# Design review: a minibinder for a tea plant phytosulfokine receptor

The starting design is a 70-residue helical minibinder against phytosulfokine receptor 1-like isoform X1 from Camellia sinensis, and it sits on the target mainly through helix 3. All structures and binding effects described here come from computation, not experiment.

Target sequence, possibly a single domain: MSINLPFLEIFDIFDNSLESSVPVGICINSTRIRIIDFAVNHFFGRIPYGFGNCSSLEHLWVGHNFLTGDIPDDIFWLPRLNQFGLRDNRFSGELSSGIGLDVMPPPRP

Starting design: MKKLTLKEVIKYFNEQLKEFKKYYNKDAQKIFKKTAKELTKKVKKGEITPNKAYLKGEHVHRMLYFEQNR

Folding the sequences together gives this model.
Amino acid sequence: MSINLPFLEIFDIFDNSLESSVPVGICINSTRIRIIDFAVNHFFGRIPYGFGNCSSLEHLWVGHNFLTGDIPDDIFWLPRLNQFGLRDNRFSGELSSGIGLDVMPPPRP
Amino acid sequence: MKKLTLKEVIKYFNEQLKEFKKYYNKDAQKIFKKTAKELTKKVKKGEITPNKAYLKGEHVHRMLYFEQNR
């Protein structure tokens, strides 16, 4: 069953002890989403392709899970993404540090 | 994530409150201050760990950031 919330701007399931692969179905019909917060769960496996369909996405938080592998390329095509939090997962290489994607960005001047 | 003490979390919250006073409106400052106080109390009561309090504080901060940058 797909999620069909076309006016939803925020999908926040922070800290819910969820154990699954990362759901991407919200990006099929919810093109107005600006924030997705999956942080502090027990999500595992790789981040799936499909988040590129969330063309309005500004913030994607997946920190503090058990995610592995690399970031799918379609996320890098998101034109408005400016906060991408990856900290404390099992991603390979330099992506696990998230140097420019820390959870607490500096405030705007 | 390294294991945090309550003292370290309180220090972090106080540092964040300085940033809130500098860059955020009064409503956001009040919300974060109340959040920090409530999370500290929960850690003292053993209801959550210091690490959980830190993560919950970060979550509130990024929501307040989003609201101010709408």

Along helix 3, binder Lys52 and Lys56 form salt bridges with target Asp15, binder His59 hydrogen-bonds to target Asp12, and binder Arg62 pairs with target Asp37. Binder Leu55 and Phe66 add nonpolar packing, while binder Tyr23 and Tyr24 rest against Pro107 in the target's proline-rich tail. Each design is made from and compared with the baseline, the best design up to that point.

## The end of helix 3 and the target's tail

E19A+Y65F leaves predicted affinity about the same. Binder position 19, in helix 1, has no stable target contact with either residue. Phe65 keeps the tyrosine's packing on target His59 but loses target Pro105. The starting design remains the baseline.

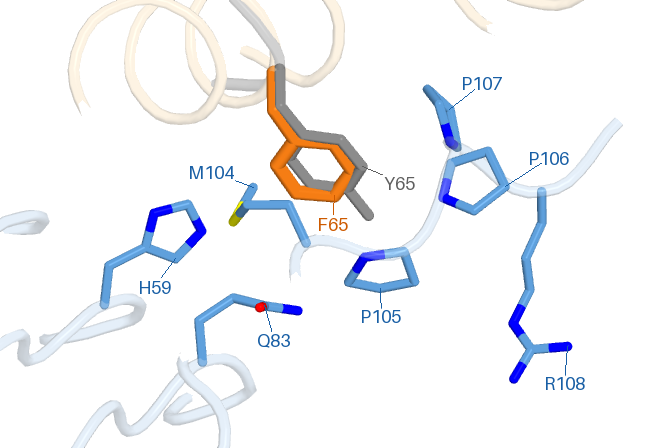
Y65F near target His59 and Pro105, with the old side chain gray, the new one orange and target residues blue. These views use one predicted model apiece and draw its polar contacts as dashes; the text counts only contacts that most of the models share.

With F66Y+N69V, predicted affinity decreases. Binder Phe66 lies against target Ile10, Arg34, Ile35 and His59, whereas Tyr66 retains only Ile35 and His59. The hydroxyl may suit this partly nonpolar patch poorly, although Val69 also gives up a faint contact with target Arg108.

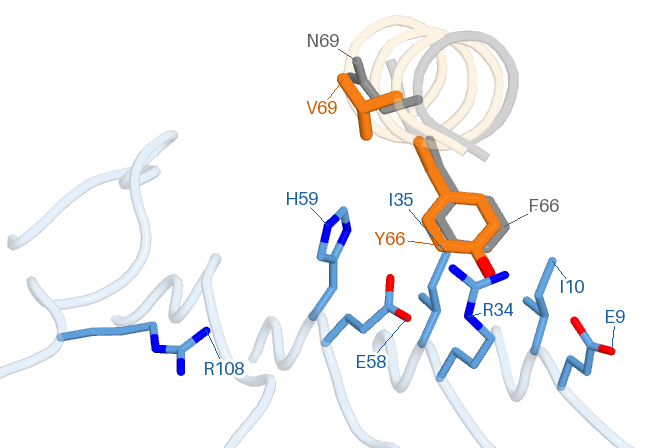
F66Y+N69V with target Ile10, Arg34, Ile35, His59 and Arg108.

Y23I+F66L decreases predicted affinity. Binder Ile23 loses the tyrosine's contact with target Pro107, and Leu66 trades target Ile10 and Arg34 for Trp61. The binder shifts, separating its Met63 from target Ile35 and its Arg70 from target Glu9. Either missing aromatic ring could be responsible.

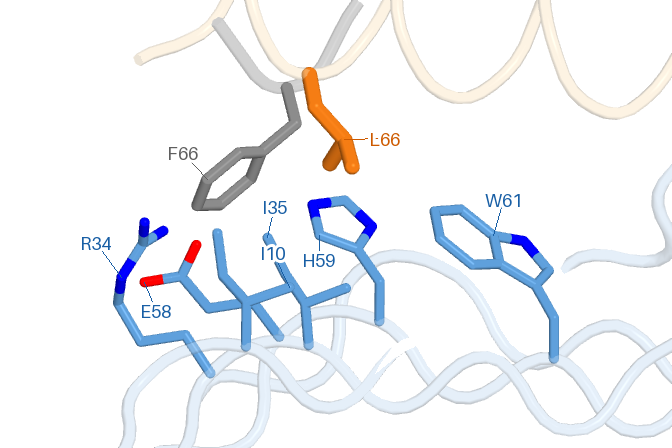
F66L with target Ile10, Arg34, Ile35, His59 and Trp61.

K56R+Y65R makes little difference to predicted affinity. Binder Arg56 preserves the lysine's packing on target Phe14 and salt bridge to Asp15. Binder Arg65 leaves target His59, lies against Met104 and Pro105, and hydrogen-bonds to the Pro105 backbone. Neither substitution is kept.

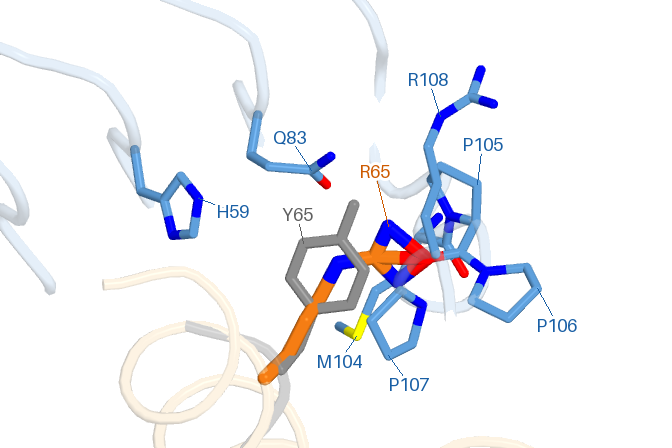
Y65R with target His59, Met104 and Pro105.

## The middle of helix 3 and its flanks

For H59F, predicted affinity decreases sharply. Binder His59 hydrogen-bonds to target Asp12 and packs against Asp12 and Phe14. With phenylalanine, the binder cannot be placed reliably, which suggests that a ring without a polar group is insufficient here.

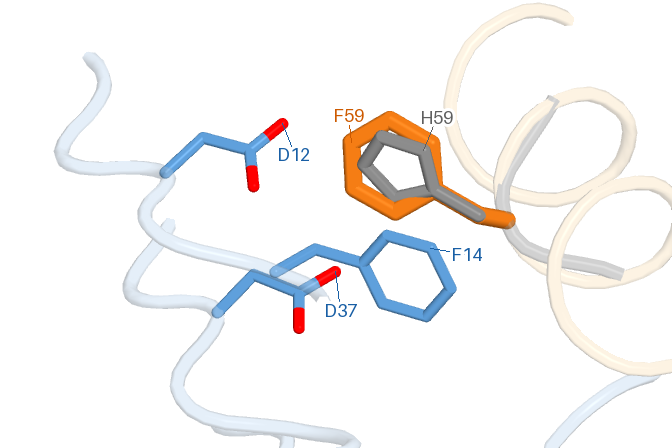
H59F overlaid on the baseline's pose, with target Asp12, Phe14 and Asp37.

V60A+Y65H increases predicted affinity and becomes the baseline. Binder position 60 has no lasting target contact before or after. His65 only grazes target His59, where tyrosine packed on both His59 and Pro105, and binder Glu58 now lies near the like charge of target Asp102. These contacts do not explain the gain, and neither substitution can be credited alone.

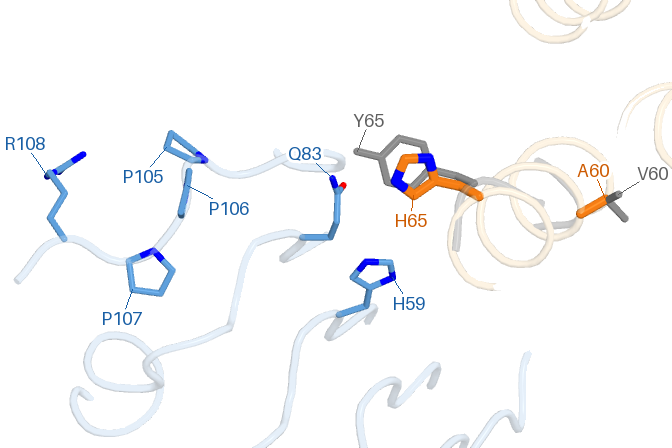
V60A+Y65H with target His59, Pro105 and Pro107.

K52Y+H65Y brings a large decrease in predicted affinity. Binder Tyr52 still touches target Asp15, but a hydrogen bond replaces the salt bridge. Binder Tyr65 packs on target His59 again, while binder Phe66 leaves that residue and gains target Glu9. Losing the charge pair is a plausible cause, though the reversion at 65 may contribute.

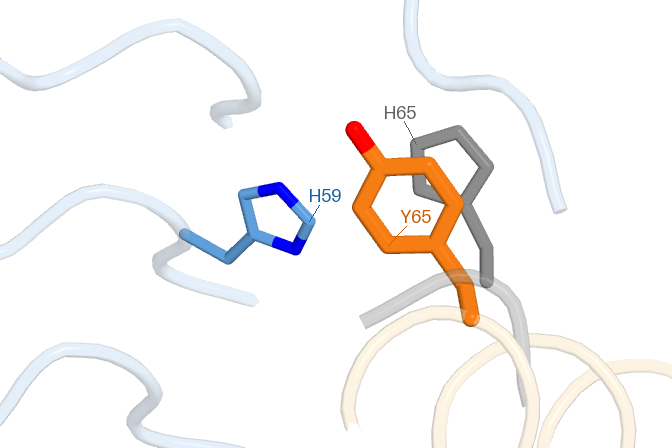
H65Y beside target His59.

Predicted affinity decreases steeply with R62E. Binder Arg62 forms a salt bridge with target Asp37 and lies against Trp61. The glutamate design has no dependable binding arrangement, probably because it offers a negative charge to an acidic site.

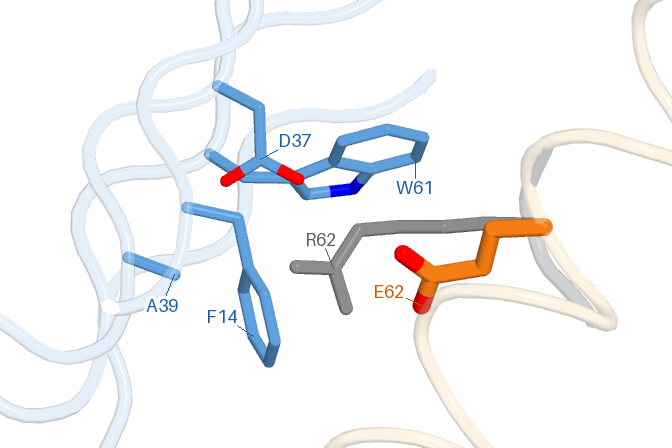
R62E with target Phe14, Asp37, Ala39 and Trp61.

Y54F+N69A decreases predicted affinity. Binder position 54 brushes target Arg87 with either ring, and Ala69 loses the asparagine's marginal contact with target Arg34. Such small contact changes leave the result unexplained.

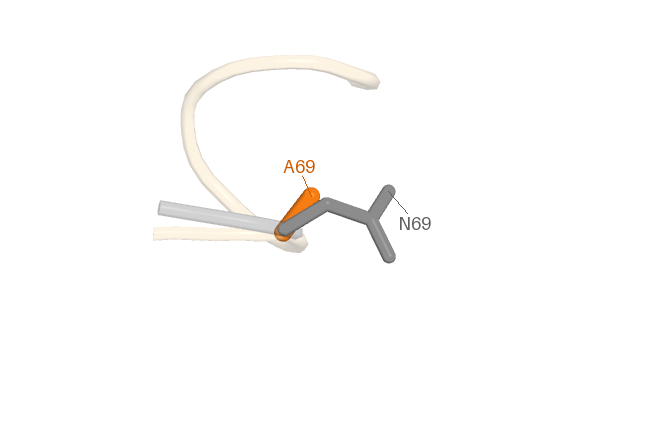
N69A, with no target residue near enough to be drawn.

Under R62F+F66W, predicted affinity decreases greatly. Binder Phe62 packs on target Ile35, His59 and Trp61 but cannot pair with Asp37. Binder Trp66 keeps target Ile10, Arg34 and Ile35, loses His59, and the binder shifts. Added aromatic bulk apparently fails to replace the salt bridge, though the two substitutions are not tested separately.

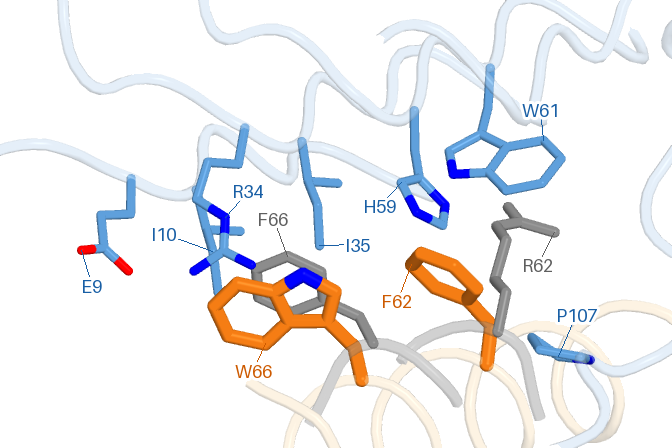
R62F+F66W with target Ile10, Arg34, Ile35, His59 and Trp61.

K56E produces a large decrease in predicted affinity. Binder Glu56 loses the lysine's packing on target Phe14 and faces Asp15 with a like charge, so attraction likely turns into repulsion. The backbone hydrogen bond between binder Met1 and target Asp88 also disappears.

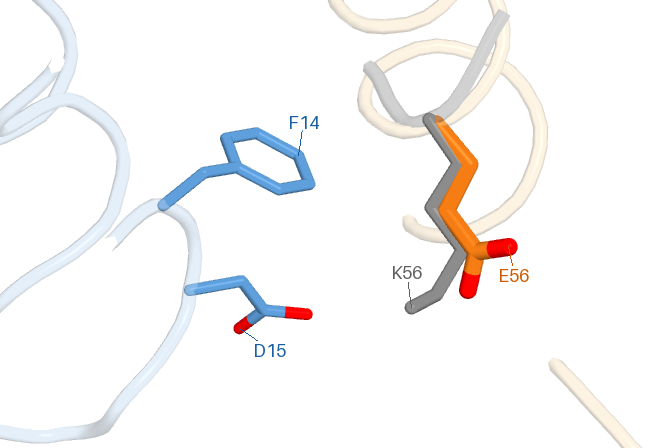
K56E with target Phe14 and Asp15.

## Around target Asp12 and Asp37

With H59D, predicted affinity decreases sharply. No reliable placement emerges to replace the contacts of binder His59 with target Asp12 and Phe14. Aspartate is polar, but its charge would be expected to repel Asp12.

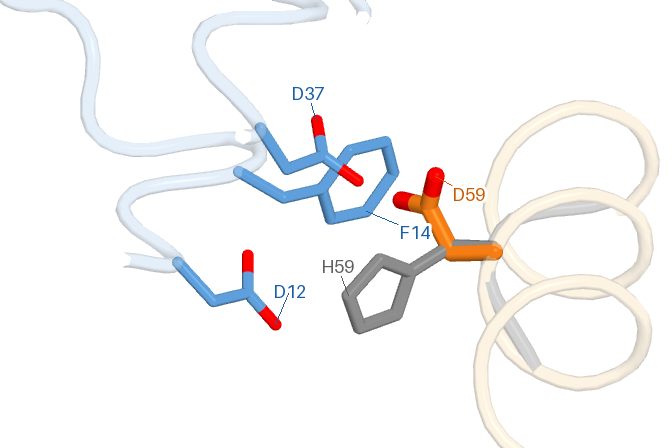
H59D overlaid on the baseline's pose, with target Asp12, Phe14 and Asp37.

M63R increases predicted affinity. In the preceding baseline, binder Met63 packs on target Ile35 and Asp37. Arg63 instead lies along target Ile10 and forms a salt bridge with Asp12. Its hydrocarbon stem and charged tip seem well matched to these neighboring nonpolar and acidic residues. This design is the new baseline.

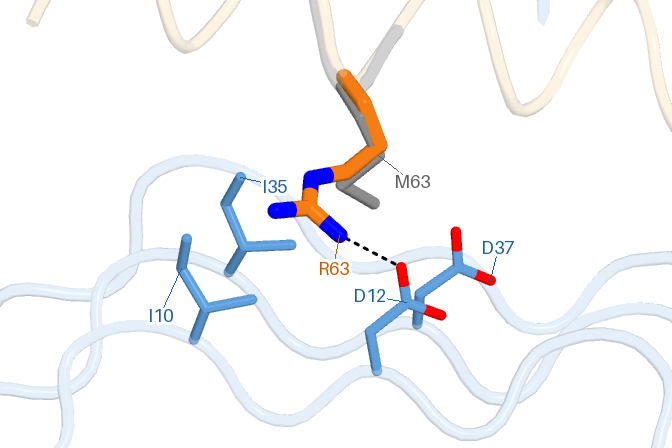
M63R with target Ile10, Asp12, Ile35 and Asp37.

For R63Y, predicted affinity decreases. Binder Tyr63 holds neither target Ile10 nor Asp12 and finds no other stable partner. Binder His65 gains packing on target Pro105, apparently too little to compensate.

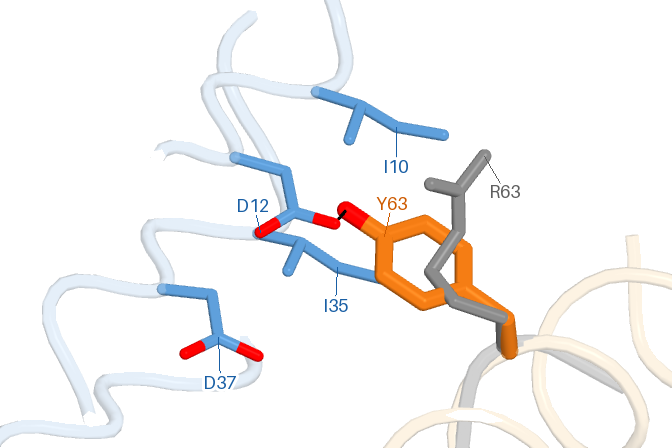
R63Y with target Ile10, Asp12, Ile35 and Asp37.

R62K decreases predicted affinity. Binder Lys62 retains the salt bridge with target Asp37 and the packing on Trp61, but loses the contact Arg62 makes with Met104 in this baseline. Binder His65 also loses Met104, and binder Tyr23 and Tyr24 lose target Pro107. Beyond supplying charge, arginine's broad, flat tip may help hold the target's tail in place.

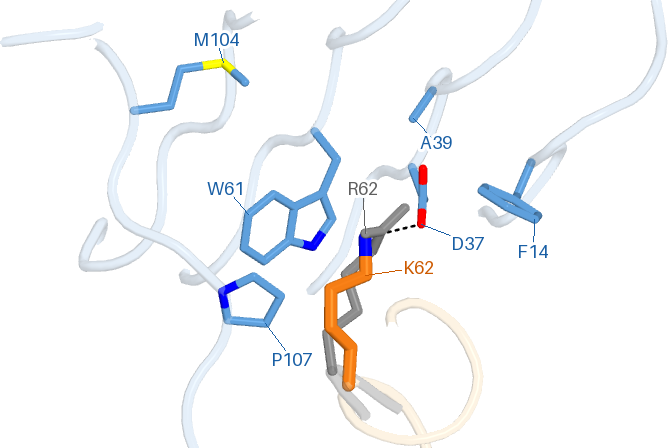
R62K with target Asp37, Trp61, Met104 and Pro107.

A large decrease in predicted affinity follows H59L. As with phenylalanine and aspartate, the binder's position becomes uncertain. None of these side chains can normally donate a hydrogen bond to target Asp12, a likely reason that histidine is favored.

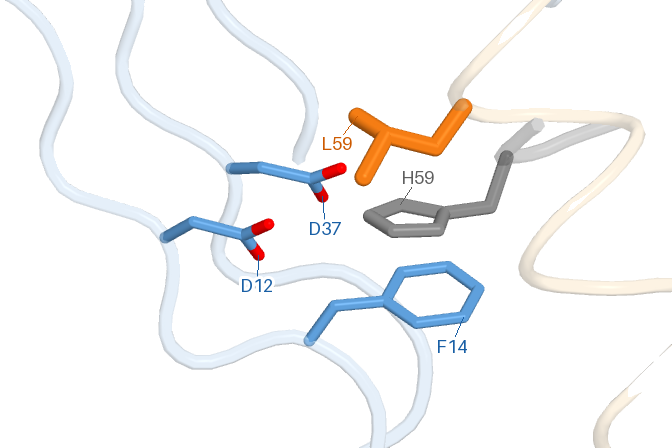
H59L overlaid on the baseline's pose, with target Asp12, Phe14 and Asp37.

## The ends of helix 3

Predicted affinity decreases with R63M+F66Y. Binder Met63 gives up the target Ile10 contact and Asp12 salt bridge, only skimming Asp12, Ile35 and Asp37. Binder Tyr66 loses target His59 but hydrogen-bonds to Glu9, and binder Asn69 gains contacts with target Pro107 and the Arg108 backbone. The result fits the earlier advantage of arginine over methionine, leaving the tyrosine's own effect unclear.

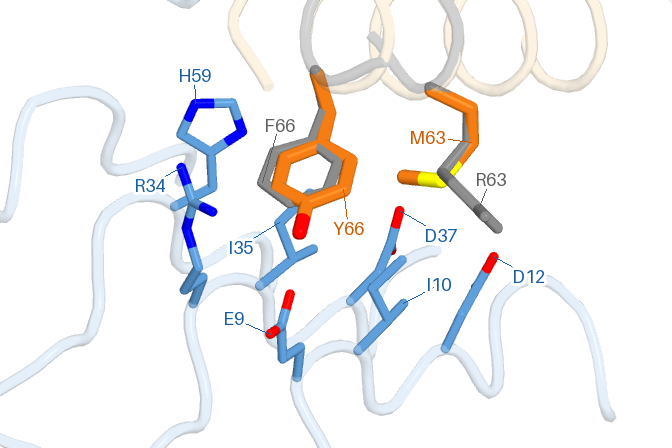
R63M+F66Y with target Glu9, Ile10, Asp12, Arg34 and Ile35.

L55V+E67Q decreases predicted affinity by a wide margin. Binder Val55 keeps the leucine's contacts with target Val40 and His64 and adds Phe14, while Gln67 loses a slight contact with target Ile10. Farther away, binder Tyr23 and Tyr24 lose their packing on the target's tail prolines. Valine is shorter and less helix-friendly than leucine and may alter how the binder sits, but its effect is not isolated.

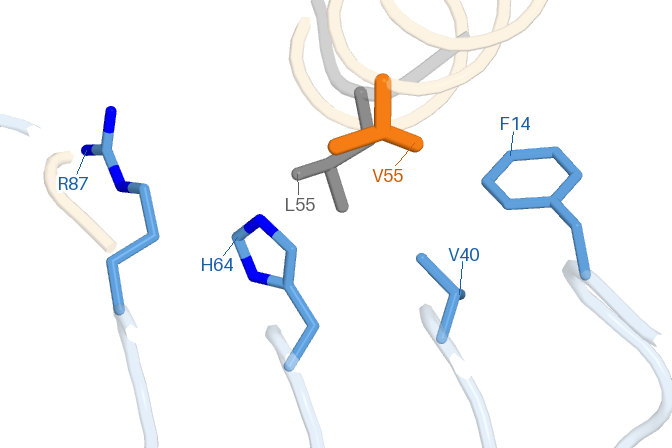
L55V with target Phe14, Val40, His64 and Arg87.

## What the target asks of a binder

The best design overall carries V60A+Y65H+M63R, and its predicted affinity is far higher than that of the starting design. In its confidently modelled interface, binder His65 packs on target Met104 and Pro107 and hydrogen-bonds to the Pro105 backbone.

Final design: MKKLTLKEVIKYFNEQLKEFKKYYNKDAQKIFKKTAKELTKKVKKGEITPNKAYLKGEHAHRRLHFEQNR

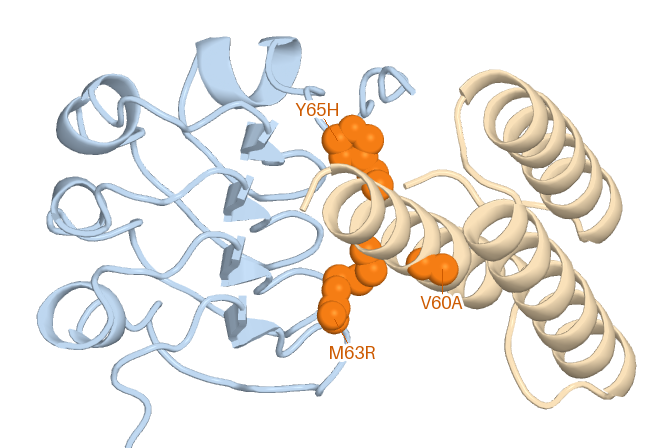
The whole final complex, with the target pale blue, the binder pale orange and the side chains changed by V60A+Y65H+M63R as orange spheres.

The predictions favor a helix that presents positive charges and hydrogen-bond donors to target Asp12, Asp15 and Asp37. Single substitutions give the clearest support: binder His59 and Arg63 facing Asp12, Arg62 rather than lysine facing Asp37, and a positive residue at 56 facing Asp15.

With less certainty, because the evidence comes from paired substitutions, they favor keeping binder Lys52 at target Asp15, Leu55 on target Val40 and His64, Phe66 on target Ile10 and Ile35, and Tyr23 against the tail prolines. Binder position 65 tolerates varied side chains, with histidine favored in combination with Ala60.

The changes to avoid, on these predictions, are acidic residues at binder positions 56, 59 and 62, nonpolar replacements for His59, and trading the salt bridges at 62 or 63 for aromatic bulk.